Biochemist: The target is a DUF7455 domain-containing protein: MTTAVATRELTAMDRCDRCGAQAYVRVVLESSGGELLFCGHHARQHEPQLRSKAAEWQDETGRLRETPAMAAE

The starting nanobody, numbered sequentially, is: QVQLVESGGGSVQAGGSLRLSCAASGSDLDNIYLAWFRQAPGKGREGVAVITYRKIYADAVKGRFTISQDNAKNTLYLQMNSLKPEDTAMYYCAAVSISNWRRDSLDAADYDYWGQGTQVTVSS

All structures, and all verdicts on whether a change helps binding, are computed rather than measured.

What happens with phenylalanine in place of the binder's Tyr53?

Structural biologist: Tyr53 lies against a target loop at Asp17, Cys19 and Gly20. The modelled interface holds steady, so the parent sequence stays. Phenylalanine keeps those contacts and adds the target's Arg15 and Cys16, suggesting that the ring does most of the work in this setting.

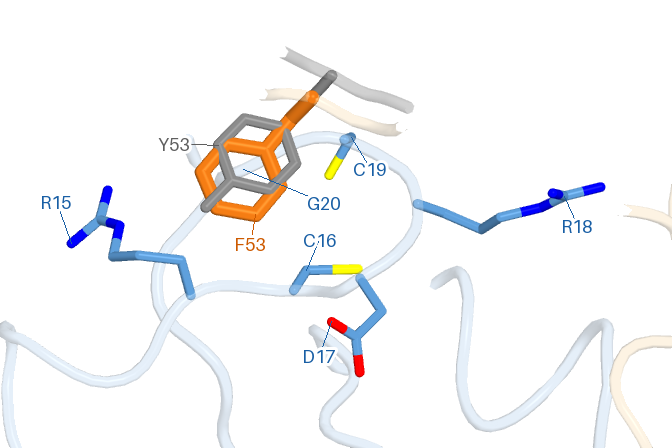
Phenylalanine (orange) in place of Tyr53 (gray), with target residues Arg15 to Gly20 in blue. Dashes in these pictures mark polar contacts in a single prediction; the text goes by what most predictions agree on, which may be fewer bonds.

Biochemist: And tryptophan in place of Tyr53, against that same loop?

Structural biologist: Again there is little difference. Tryptophan keeps the old contacts, reaches the target's Arg15 and hydrogen-bonds to its Cys16 backbone, but these additions bring no evident gain.

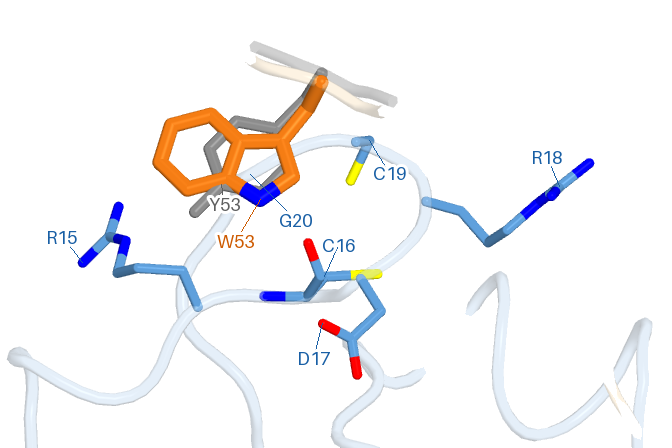
Tryptophan in place of Tyr53, beside target residues Arg15 to Gly20.

Biochemist: What about asparagine in place of Asp30, in CDR1?

Structural biologist: Asp30 hydrogen-bonds through its backbone to the target's Arg18. The modelled interface is about as good as before. Asparagine retains that bond, which needs no particular side chain, and also rests against the target's Gln45.

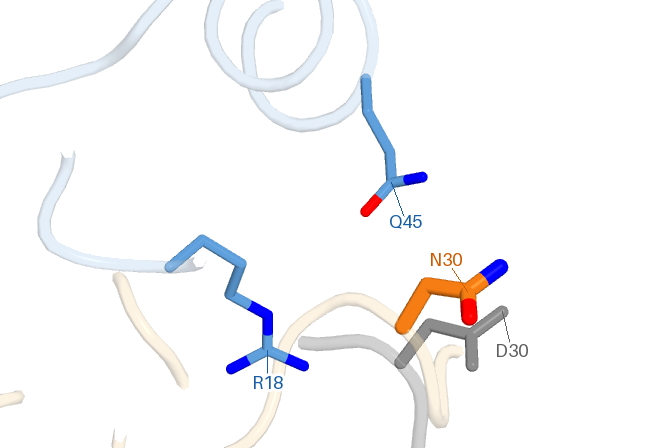
Asparagine in place of Asp30, with target Arg18 and Gln45.

Biochemist: In CDR3, how about leucine in place of Ile98 with valine in place of Arg102?

Structural biologist: Ile98 sits against the target's Phe38, His46 and Leu50, while Arg102 grazes its Ser32. This design comes out level with the parent sequence. Leucine covers the same largely hydrophobic patch plus Leu36, as its similar chemistry would suggest, and valine makes no lasting contact.

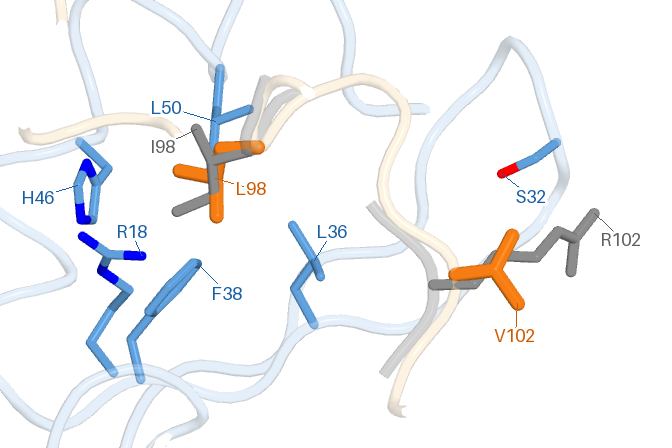
Leucine in place of Ile98 and valine in place of Arg102, with target Ser32, Leu36, Phe38, His46 and Leu50.

Biochemist: What does phenylalanine in place of Trp101 do?

Structural biologist: Trp101, in CDR3, contacts the target's Asp17 and Leu36. The modelled interface improves, and this design becomes the parent sequence. Phenylalanine keeps both partners, and the binder's Tyr33 now also presses against Asp17. The smaller ring may let its neighbours settle closer.

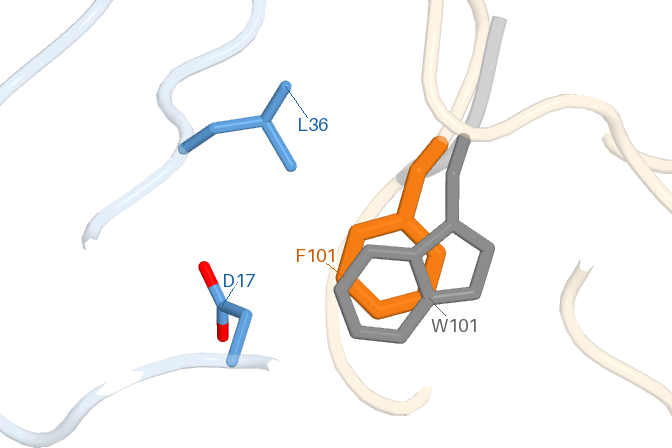
Phenylalanine in place of Trp101, with target Asp17 and Leu36.

Biochemist: And tyrosine in place of Thr52 with glutamate in place of Ser99?

Structural biologist: Both old residues touch the target only lightly, Thr52 at Asp17 and Ser99 at Leu29, Ser31, Leu50 and Lys53. The modelled interface is no better or worse, so neither change is kept. Tyrosine leans on Asp17, and glutamate forms a salt bridge with Lys53 and a hydrogen bond with the target's Gln49. The cost of shedding water may offset those polar gains.

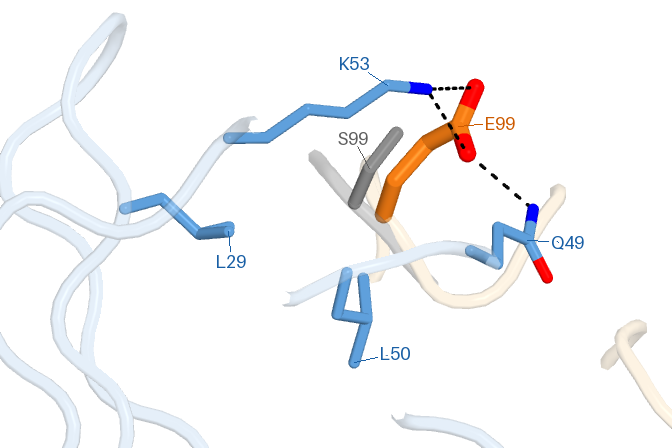
Glutamate in place of Ser99, with target Leu29, Gln49, Leu50 and Lys53.

Biochemist: What about isoleucine in place of Phe101?

Structural biologist: That ring rests on the target's Asp17 and Leu36. The modelled interface deteriorates sharply, and the binder cannot be placed reliably. A branched side chain probably cannot reproduce the ring's flat packing surface.

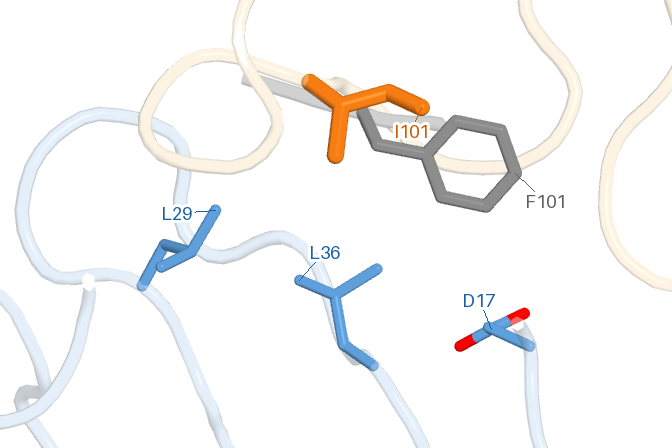
Isoleucine in place of Phe101, with target Asp17, Leu29 and Leu36.

Biochemist: How does tyrosine in place of Asn100 fare?

Structural biologist: Asn100 just brushes the target's Leu29 and Ser31. Here the modelled interface deteriorates. There is no dependable arrangement to inspect, though a bulky ring might crowd this part of CDR3.

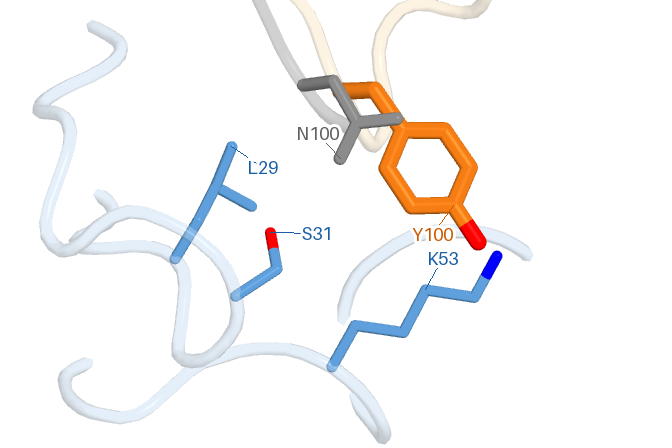
Tyrosine in place of Asn100, with target Leu29, Ser31 and Lys53.

Biochemist: And valine in place of Ile98 with histidine in place of Arg103?

Structural biologist: Ile98 now contacts the target's Leu36, Phe38, His46 and Leu50. Arg103 forms salt bridges with its Asp17 and Glu35 and hydrogen-bonds to the Glu35 backbone. With both changes the modelled interface deteriorates, leaving the docking uncertain. Reduced packing, lost charge or both could be responsible.

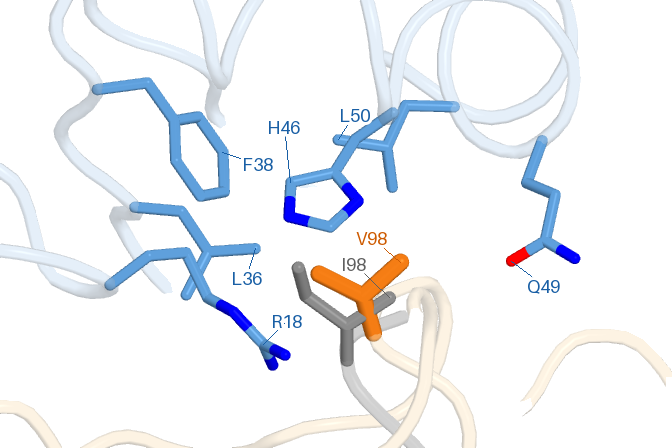
Valine in place of Ile98, with target Leu36, Phe38, His46 and Leu50.

Biochemist: What happens with proline in place of Arg102?

Structural biologist: Arg102 has only a glancing contact with the target's Ser32. The modelled interface deteriorates badly, and no clear binding mode emerges. So small a contact hardly explains that, but proline's constrained backbone may distort CDR3 between Phe101 and Arg103.

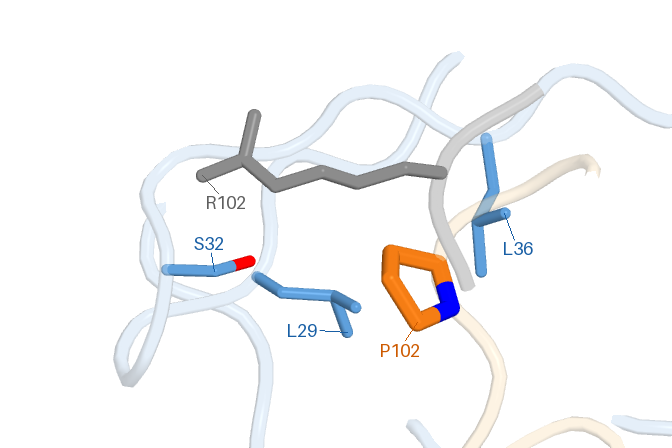
Proline in place of Arg102, with target Leu29, Ser32 and Leu36.

Biochemist: How about tryptophan in place of Asp30 with asparagine in place of Arg102?

Structural biologist: Asp30 makes its backbone bond to the target's Arg18, and Arg102 skims the target's Ser32. The modelled interface deteriorates. With the binder's position unresolved and two changes present, neither can be singled out.

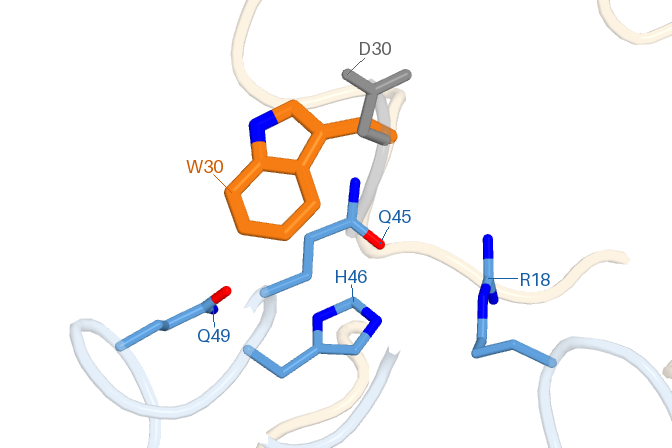
Tryptophan in place of Asp30, with target Arg18, Gln45, His46 and Gln49.

Biochemist: And lysine in place of Arg103?

Structural biologist: Arg103 bridges the target's Asp17 and Glu35. The modelled interface deteriorates, and the new contacts cannot be read with confidence. Lysine keeps the positive charge, so arginine's reach and its ability to bond to several partners at once probably matter.

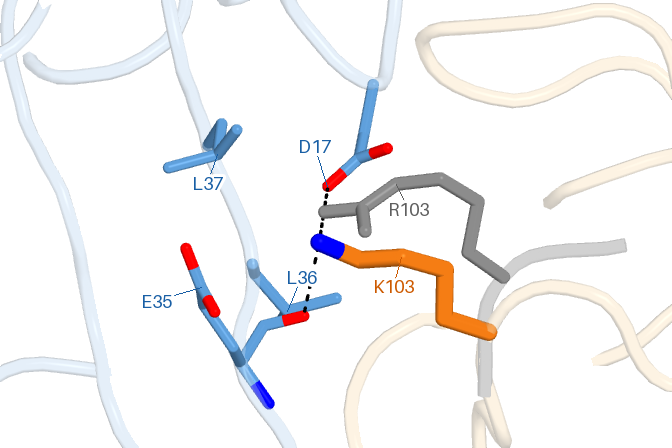
Lysine in place of Arg103, with target Asp17, Glu35, Leu36 and Leu37.

Biochemist: What does lysine in place of Ile98 do?

Structural biologist: Ile98 nestles among the target's Leu36, Phe38, His46 and Leu50. There is a large deterioration in the modelled interface, with no trustworthy placement. Burying a charge against this mostly nonpolar patch is likely to be costly.

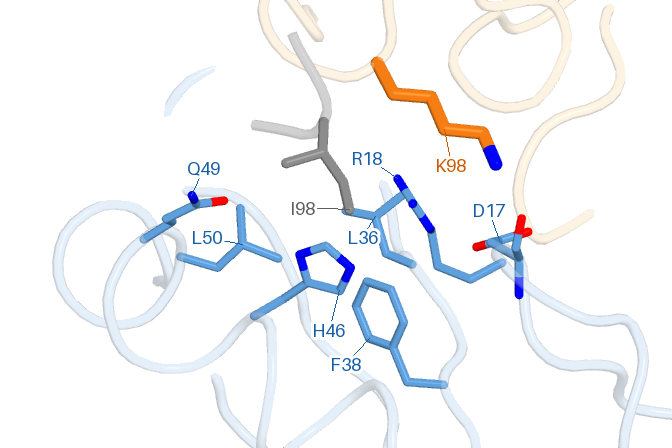
Lysine in place of Ile98, with target Leu36, Phe38, His46 and Leu50.

Biochemist: What about glutamine in place of Asn31 with histidine in place of Ile98?

Structural biologist: Asn31 hydrogen-bonds to the target's His46 and Gln49, and Ile98 occupies the patch just described. The modelled interface improves, and both changes join Phe101 in the parent sequence. Glutamine lies against Gln49 without those hydrogen bonds, while histidine keeps isoleucine's partners. The binder's Asp30 gains a hydrogen bond to the target's Gln45, and Tyr33 loses one to the target's Asp17 backbone. Unlike lysine, histidine is readily neutral, which may suit the patch, but the gain belongs to the pair.

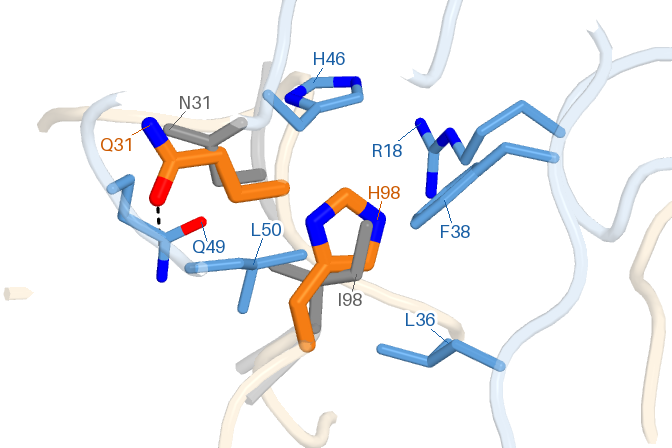
Histidine in place of Ile98 and glutamine in place of Asn31, with target Leu36, Phe38, His46, Gln49 and Leu50.

Biochemist: How does phenylalanine in place of Tyr53 fare in this parent sequence?

Structural biologist: Tyr53 now contacts the target's Arg15 and Gly20. The modelled interface deteriorates severely, with no settled docking. The same change is neutral in the starting nanobody, so the hydroxyl's importance seems to depend on the surrounding sequence. The contacts do not show why.

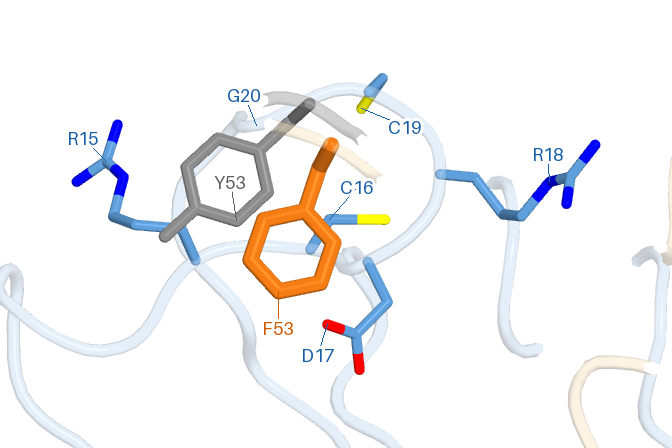
Phenylalanine in place of Tyr53, laid onto the parent sequence's pose, with target residues Arg15 to Gly20.

Biochemist: And tyrosine in place of the binder's Leu29 with threonine in place of Arg102?

Structural biologist: Leu29 scarcely reaches the target's Arg18, while Arg102 now hydrogen-bonds to the target's Ser32 backbone. The modelled interface deteriorates greatly, and the binder's location is uncertain. Added bulk in CDR1 or loss of that bond could each contribute.

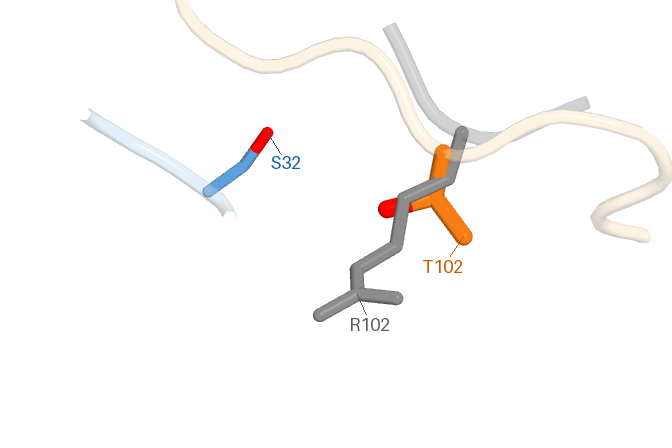
Threonine in place of Arg102, with target Ser32.

Biochemist: What happens with tyrosine in place of Phe101?

Structural biologist: Phe101 still lies against the target's Asp17 and Leu36. The modelled interface deteriorates steeply, leaving no reliable arrangement. Tyrosine adds only a hydroxyl, so this spot may lack room for it or bury it without a partner.

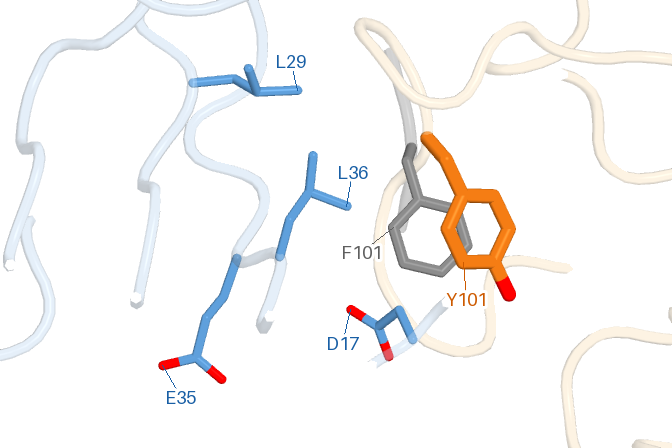
Tyrosine in place of Phe101, with target Asp17, Leu29, Glu35 and Leu36.

Biochemist: How about phenylalanine in place of Tyr33?

Structural biologist: Tyr33, in CDR1, contacts the target's Asp17, Arg18 and Leu36. The modelled interface improves greatly, and the change enters the parent sequence. Phenylalanine keeps those contacts. The binder's His98 and Asn100 gain hydrogen bonds to the target's Arg18 and Ser31 respectively, and Tyr53 regains contact with Asp17, although Asp30 loses its backbone bond to Arg18. Tyr33's bond to the Asp17 backbone is already gone before this change, so removing the hydroxyl may spare the burial of an unpaired polar group.

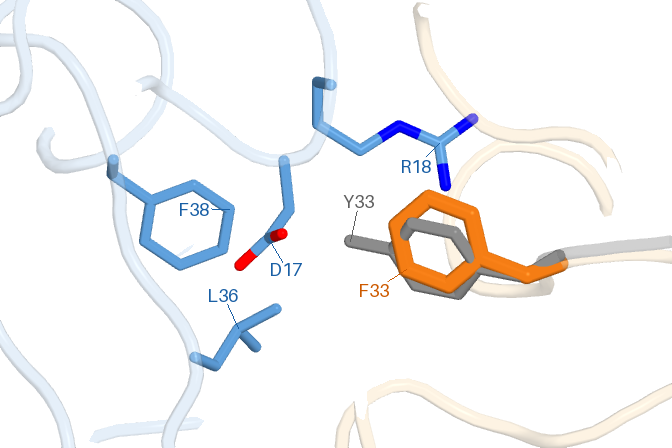
Phenylalanine in place of Tyr33, with target Asp17, Arg18, Leu36 and Phe38.

Biochemist: And phenylalanine in place of Tyr53 with leucine in place of Arg103?

Structural biologist: Tyr53 covers the target's Arg15, Cys16, Asp17, Cys19 and Gly20. Arg103 bridges its Asp17 and Glu35 and rests against Leu37. The modelled interface deteriorates sharply, with no convincing placement. Leucine cannot form salt bridges, but the change at position 53 is also harmful in the previous parent sequence, so either may be responsible.

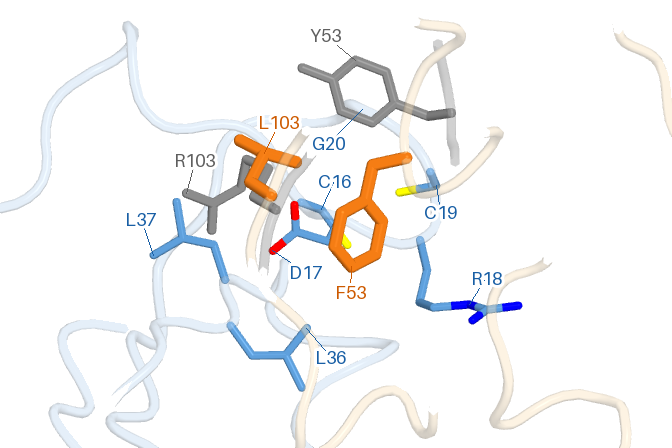
Phenylalanine in place of Tyr53 and leucine in place of Arg103, laid onto the parent sequence's pose, with target Cys16 to Gly20, Leu36 and Leu37.

Biochemist: Which design is best overall?

Structural biologist: The one carrying Gln31, Phe33, His98 and Phe101. Its modelled interface improves greatly on the start and is predicted with confidence. Its sequence is: QVQLVESGGGSVQAGGSLRLSCAASGSDLDQIFLAWFRQAPGKGREGVAVITYRKIYADAVKGRFTISQDNAKNTLYLQMNSLKPEDTAMYYCAAVSHSNFRRDSLDAADYDYWGQGTQVTVSS

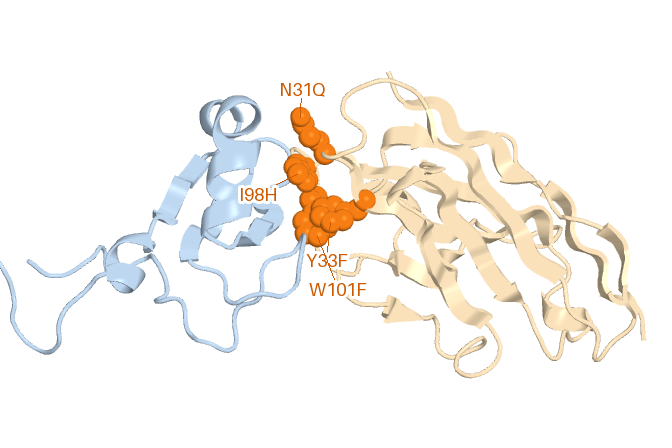
The whole final complex, with the target pale blue, the binder pale orange and the side chains that differ from the start as orange spheres.

Biochemist: So what does this target want from a binder?

Structural biologist: The predictions favor plain phenyl rings at binder positions 33 and 101, against the target's Asp17 and Leu36, and tyrosine at 53, along its Arg15 to Gly20 loop. Position 98 suits a side chain that can stay uncharged against the target's Leu36, Phe38, His46 and Leu50, with histidine doing best when paired with Gln31. Arginine is preferred at 103, where it spans the target's Asp17 and Glu35. Around these, the binder's Asp30 hydrogen-bonds to the target's Gln45, its Ile32 backbone to Arg18, and its Ser99, Asn100 and Arg102 to Ser31 or Ser32.

The predictions argue against lysine at 98 or 103, tyrosine at 100 or 101, isoleucine at 101 and proline at 102. Extra contacts alone do not ensure a better modelled interface, and a change tolerated in one parent sequence, such as phenylalanine at 53, can be costly in another.